Q: The target is an aryl carrier domain-containing protein from Mycobacteriales, possibly just one domain of it: MTASQPDSLTVERIRADIAAALDCSVGDLTRQVVLLDCGLDSMRLVMLVEDWRAAGFDVDFFRLSELSTLGEWEDELASLQG

The starting antibody Fv, numbered sequentially along each chain, is: VH: QVQLQQSGPGLVKPSGTLSLTCAVSGAPLGSAYLYSWVRQSPGRGLEWIGGILAGGLAYYSPSLKSRVTMSVDQPKNQFSLHLTSVTAADTAVYYCARQGSSSAYWGQGTLVTVSS VL: DIQLTQSPSSLSVSVGDRVTITCRASQAIYKRLAWYQQKPGKAPKLLLYAADNLQSGVPSRFSGSGSGTDFTLTISSLQPEDFATYYCQHVDTISFFGGGTKVEIK

Folding the sequences together gives this model.
């Protein structure tokens, strides 16, 4: 039995979660990648937001949906971890 | 510049279906927005009815969910509201809107009266 | 469901007064709150988004504050054109409005 630990949303975790949601290799993800070009759609975006919210991060669906690149997403998600 | 133009009948019989359409001009339906319907009746303020994403995924107010459906017609750049089993309590001005994180555009409003 | 409670429901004020309107959410919504102004016969107009960001074209006498559950809209010096009803809105994929605050000018 282990006590629950606070999660963090590291770049490594962000990229792993996105790779799984988009069915792509994490090795293909760089800050310059345009997520729509890698298969992001509204359903996958909602699923990611719900998963990250369930993990305790206050992710804003509309804010992420305005951003294009993985780098922009990483910067936005980092700002939530203060 | 984005504009929203509403259309649909302003009179509906009780137990009938209220149907409204919102035509978007100035931009195609975008993935970063929720295309919403809001109503306002006497004795009440603004009431959010629901919203739909350009891809067709819809969210409805819990209080209206059993009677409401929404749809998107991307080729026509339009989205629509259907509210079934209407009563006099559904008499209101109905607005469509495009909502983003930092913007909102509204239709002109349509008074829909439910009367026999 | 998230409920938004606005207060006061109405107020009568003079030109130049500082006006404060509050909106309280039934659970934390962080900064996912917008403020709207509505004049009779018109669609609502977005004033502020994300709790405290002023929409383009909105006078700087309007400001917002808050995070979590308690939010305020402030008009620093009321002008005659500010007679209107003001609404807060929780902005998410499912959304809700507050009950509104009618601001009347004496």

Where do they meet?

A: The antibody's loops cover the target's helical Phe61, Phe62, Ser65 and Glu66, with its Arg53 and Asp58 facing the light chain. All structures and binding effects here come from computation, not experiment.

Q: The first step is heavy-chain glutamine 99 to methionine, in CDR-H3. Gln99 grazes the target's Phe62. Can I order it without worrying about losing binding?

A: No, predicted binding drops. The complex cannot be modelled confidently, so the cause is unclear.

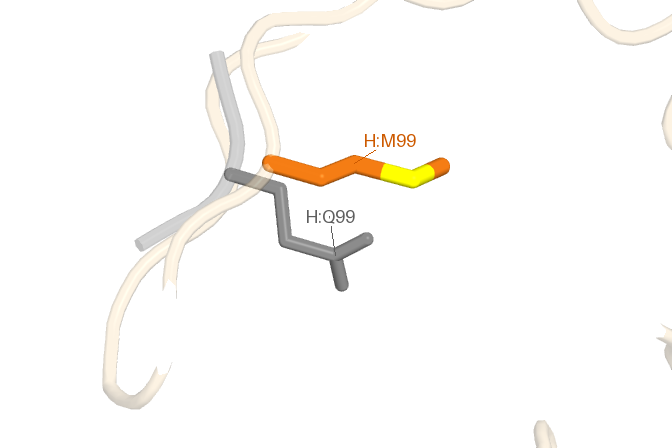
Heavy-chain glutamine 99 to methionine, old side chain gray and new orange; target residues, blue in close-ups, are too distant to appear. These views use one predicted model apiece and draw its polar contacts as dashes; only those that persist from model to model count as bonds in the text.

Q: Heavy-chain Leu53, in CDR-H2, rests against the target's Phe61. Is leucine 53 to tyrosine an upgrade or a downgrade?

A: A predicted downgrade, with no reliable placement on the target. A rigid, polar-tipped ring may fit this hydrophobic contact poorly.

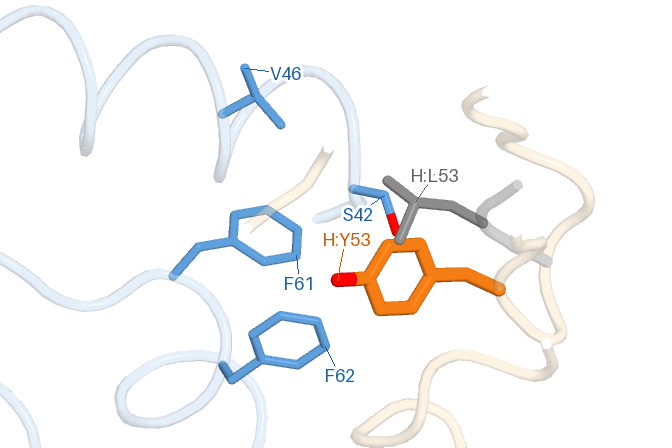
Heavy-chain leucine 53 to tyrosine, with the target's Ser42, Val46, Phe61 and Phe62.

Q: Heavy-chain Ala32, in CDR-H1, sits against the target's Ser65 and Glu66. Does alanine 32 to proline damage binding?

A: It does; modelled binding suffers and the pose becomes uncertain. Proline may distort the loop.

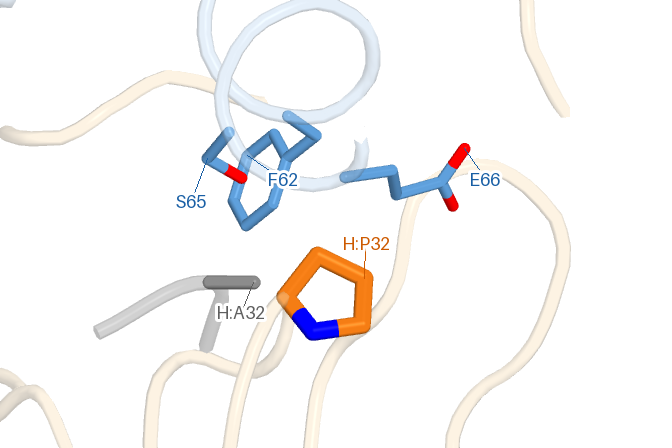
Heavy-chain alanine 32 to proline, with the target's Phe62, Ser65 and Glu66.

Q: Heavy-chain Tyr59, in CDR-H2, brushes the target's Val46. Would you anticipate weaker binding from tyrosine 59 to isoleucine?

A: No, comparable binding is expected. Isoleucine makes no lasting contact, suggesting the ring contributes little. The baseline keeps tyrosine.

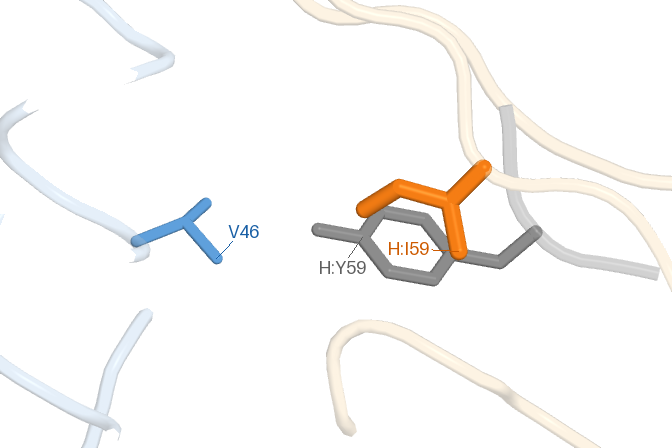
Heavy-chain tyrosine 59 to isoleucine, with the target's Val46.

Q: Light-chain Val91, in CDR-L3, leans on the target's Phe62. Does valine 91 to proline loosen the hold?

A: Yes, the predicted hold is reduced, and no convincing pose emerges. Proline may bend the loop away from that ring.

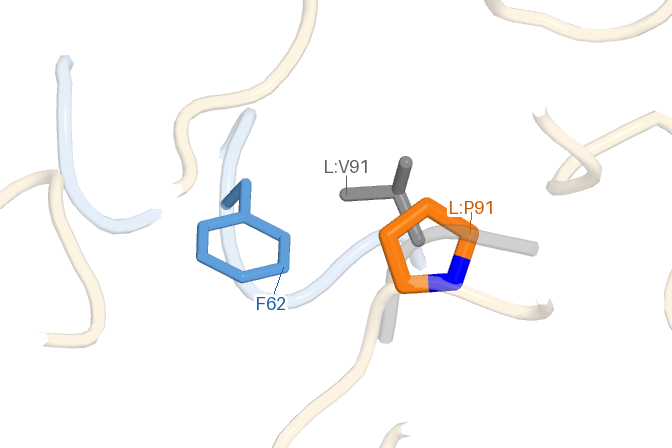
Light-chain valine 91 to proline, with the target's Phe62.

Q: Heavy-chain Gly100, in CDR-H3, just reaches the target's Phe62. Can I safely order glycine 100 to tryptophan?

A: No, computed binding falls. The arrangement is uncertain, but there may be no room for so large a ring.

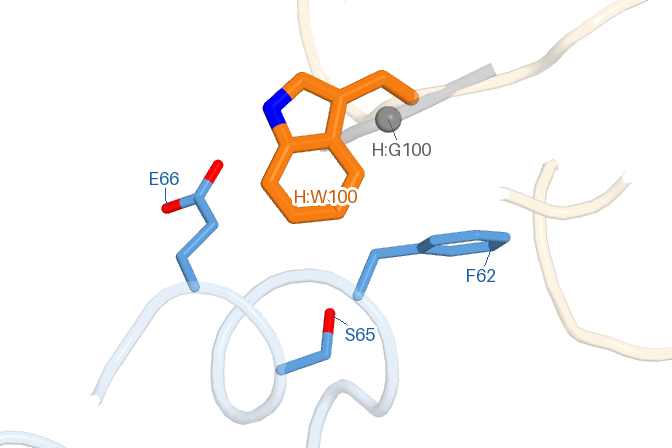
Heavy-chain glycine 100 to tryptophan, with the target's Phe62, Ser65 and Glu66.

Q: Heavy-chain Ala54, in CDR-H2, has no stable target contact. Upgrade or downgrade for alanine 54 to phenylalanine?

A: A predicted upgrade, and it becomes the baseline. Phenylalanine makes no stable contact either, so contacts don't explain the gain.

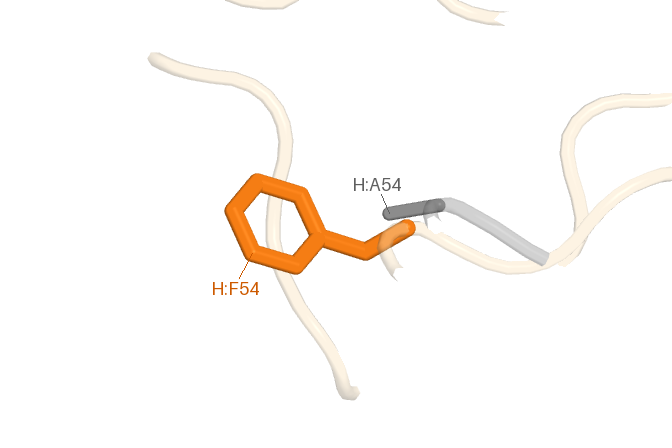
Heavy-chain alanine 54 to phenylalanine, with no target residue near enough to draw.

Q: This step pairs heavy-chain serine 31 to isoleucine with serine 101 to lysine. Ser31 skims the target's Ser65; Ser101 lies against its Phe62 and hydrogen-bonds to its Glu66. Does binding suffer?

A: No, modelled binding improves, and both edits join the baseline. Heavy-chain Ile31 meets the target's Leu36 and Leu40. Heavy-chain Lys101 forms a salt bridge with the target's Asp60 and lies along Phe62, Arg63 and Glu66, although heavy-chain Ala32 loses Glu66. Hydrophobic burial and charge pairing could each help, but their shares are unknown.

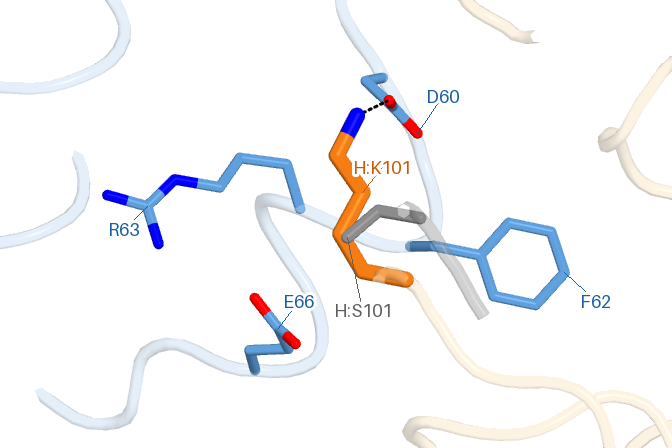
Heavy-chain serine 101 to lysine, with the target's Asp60, Phe62, Arg63 and Glu66.

Q: Light-chain Val91 still contacts the target's Phe62. Should valine 91 to isoleucine bind less well than the baseline?

A: Yes, weaker binding is predicted. Isoleucine keeps the contact, so perhaps its extra carbon crowds a snug spot.

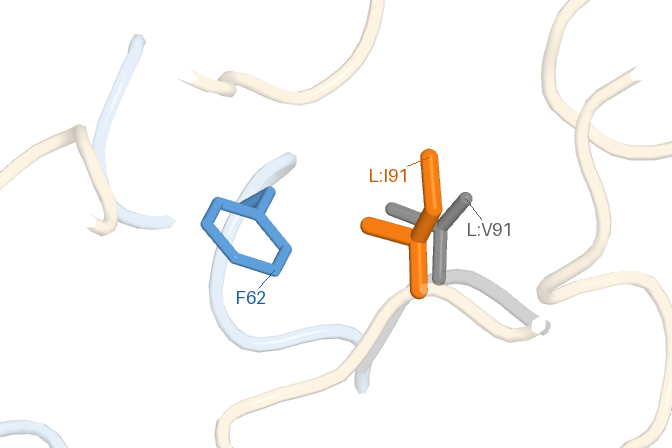
Light-chain valine 91 to isoleucine, with the target's Phe62.

Q: Heavy-chain Gly55, in CDR-H2, lightly touches the target's Ser42. Does glycine 55 to aspartate reduce the hold?

A: No, the predicted hold becomes much firmer, and the edit is kept. Aspartate hydrogen-bonds to the side chain and backbone of the target's Ser42. Heavy-chain Leu57 settles onto the target's Ser42 and Met43, and heavy-chain Ala32 regains Glu66. These gains apparently outweigh repulsion from the target's nearby Asp41.

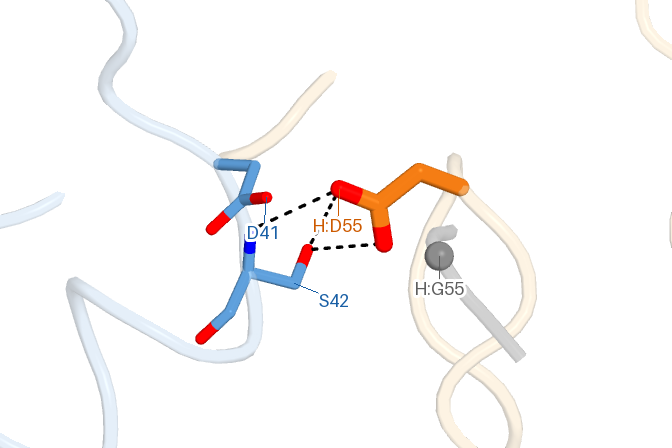
Heavy-chain glycine 55 to aspartate, with the target's Asp41 and Ser42.

Q: Can I order heavy-chain aspartate 55 to glutamate with light-chain arginine 32 to proline? Asp55 holds the target's Ser42, while Arg32, in CDR-L1, salt-bridges its Asp58, touches Asp60 and sits near Arg53.

A: No, predicted binding drops sharply, with no trustworthy pose. Glutamate may overshoot Ser42, and proline cannot form the salt bridge; either could be responsible.

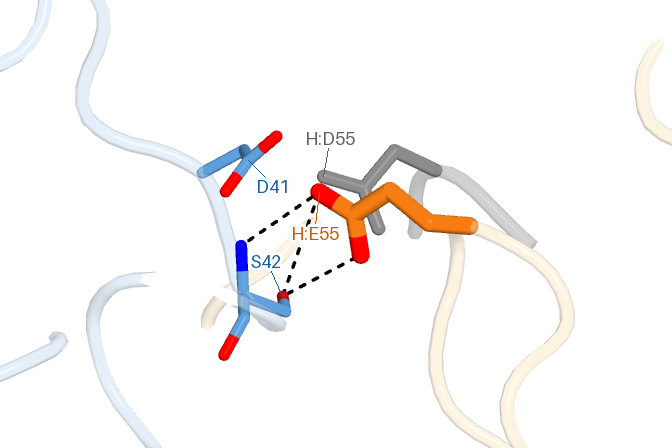
Heavy-chain aspartate 55 to glutamate, with the target's Asp41 and Ser42.

Q: How about heavy-chain serine 102 to alanine with light-chain aspartate 92 to serine? Ser102 has no consistent target contact; Asp92 salt-bridges the target's Arg53.

A: A large predicted downgrade. Heavy-chain Ala102 stays out of contact, and light-chain Ser92 only grazes the target's Arg53 and Phe62. Heavy-chain Ile31 and Leu57 and light-chain Thr93 lose the target's Leu40, Ser42 and Phe61, respectively. The missing salt bridge is the likelier cause, though neither edit is tested alone.

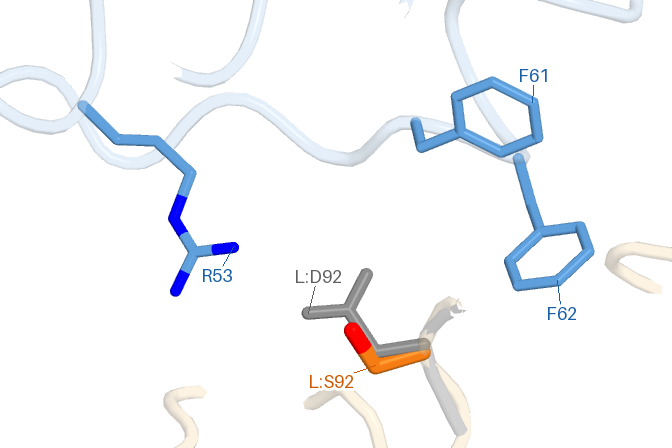
Light-chain aspartate 92 to serine, with the target's Arg53, Phe61 and Phe62.

Q: Does heavy-chain tyrosine 59 to aspartate with light-chain valine 91 to threonine do damage? The old residues brush the target's Val46 and press on its Phe62, respectively.

A: It doesn't; computed binding is about the same, and the baseline stands. Heavy-chain Asp59 makes no steady contact, and light-chain Thr91 touches Phe62 only lightly. Threonine's valine-like size may explain why it seems tolerated where isoleucine and proline are not.

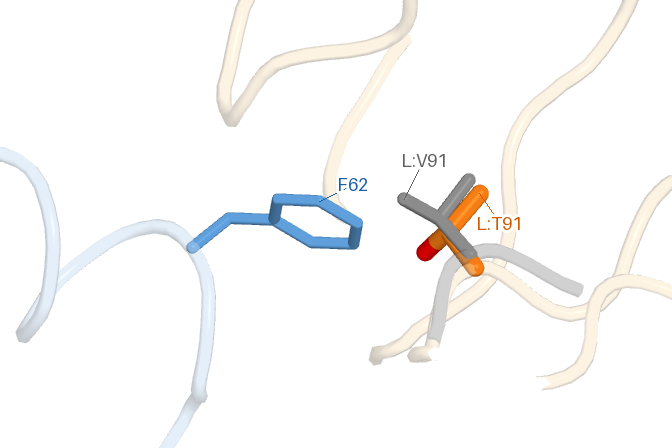
Light-chain valine 91 to threonine, with the target's Phe62.

Q: Heavy-chain Leu34, in CDR-H1, packs against the target's Phe62. Would you expect leucine 34 to phenylalanine to bind less well?

A: Yes, far weaker binding is expected. The ring reaches the target's Phe61 as well as Phe62, but light-chain Thr93 loses Phe61. The added bulk may displace existing packing.

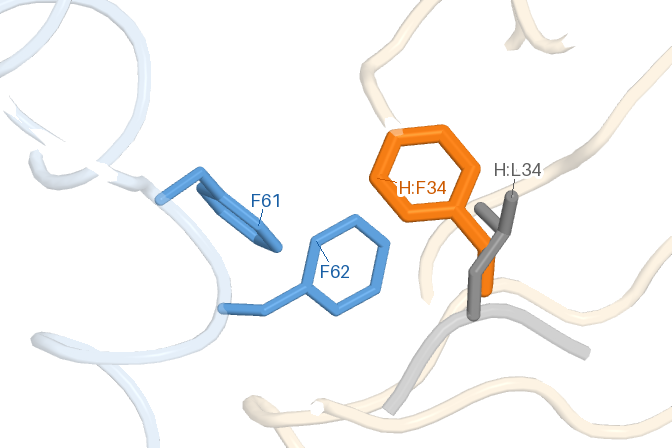
Heavy-chain leucine 34 to phenylalanine, with the target's Phe61 and Phe62.

Q: Heavy-chain Tyr33 makes glancing contact with the target's Phe62. Does tyrosine 33 to methionine weaken the hold?

A: Yes, the modelled hold is greatly reduced. Methionine touches Phe62 just as faintly, but heavy-chain Ile31 loses the target's Leu40. Tyrosine may brace CDR-H1.

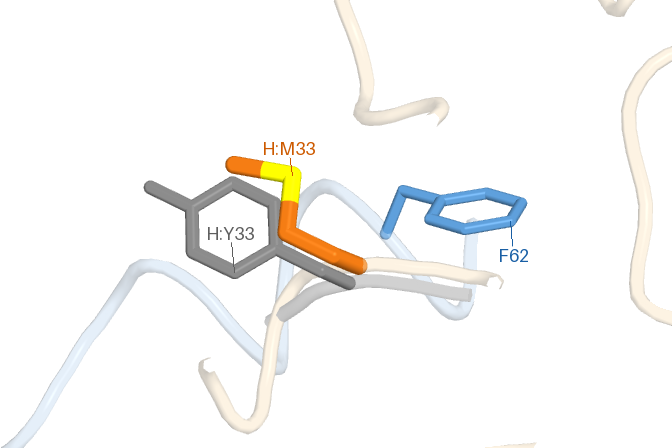
Heavy-chain tyrosine 33 to methionine, with the target's Phe62.

Q: Heavy-chain Ala32 again rests on the target's Ser65 and Glu66. Is alanine 32 to glycine safe to order?

A: No, predicted binding falls steeply. Glycine merely skims the target's Phe62 and Ser65. Given the proline result, this spot seems to need both a methyl group and an ordinary backbone.

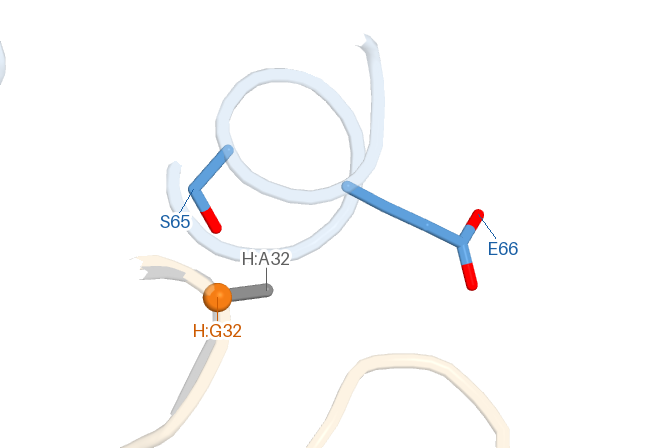
Heavy-chain alanine 32 to glycine, with the target's Ser65 and Glu66.

Q: Which design comes out best?

A: The one carrying heavy-chain Ile31, Phe54, Asp55 and Lys101, predicted to bind far better than the start, with a confidently modelled interface: VH: QVQLQQSGPGLVKPSGTLSLTCAVSGAPLGIAYLYSWVRQSPGRGLEWIGGILFDGLAYYSPSLKSRVTMSVDQPKNQFSLHLTSVTAADTAVYYCARQGKSSAYWGQGTLVTVSS VL: DIQLTQSPSSLSVSVGDRVTITCRASQAIYKRLAWYQQKPGKAPKLLLYAADNLQSGVPSRFSGSGSGTDFTLTISSLQPEDFATYYCQHVDTISFFGGGTKVEIK

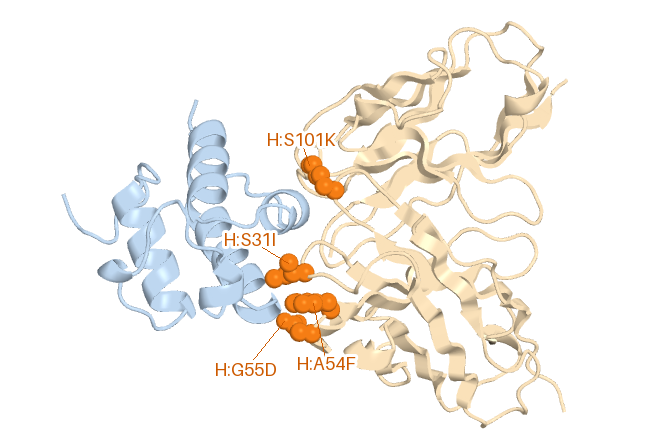
The final complex, target pale blue and antibody pale orange, with changed side chains as orange spheres.

Q: What does this target want from a binder?

A: The predictions favor modest side chains around its Phe61 and Phe62: heavy-chain Leu34 and Leu53, and light-chain Val91 and Thr93. In the heavy chain, they favor Ala32 against the target's Ser65 and Glu66, Asp55 hydrogen-bonding to its Ser42, and, as a pair, hydrophobic Ile31 on its leucines with positive Lys101 at its Asp60. The best design also matches light-chain Arg32 and Asp92 to the target's Asp58 and Arg53.

Heavy-chain Tyr33, Gln99 and Phe54 are favored despite little or no contact, while heavy-chain position 59 looks tolerant. The predictions argue against extra bulk near the target's two phenylalanines, proline at the loop contacts tested, and giving up salt bridges.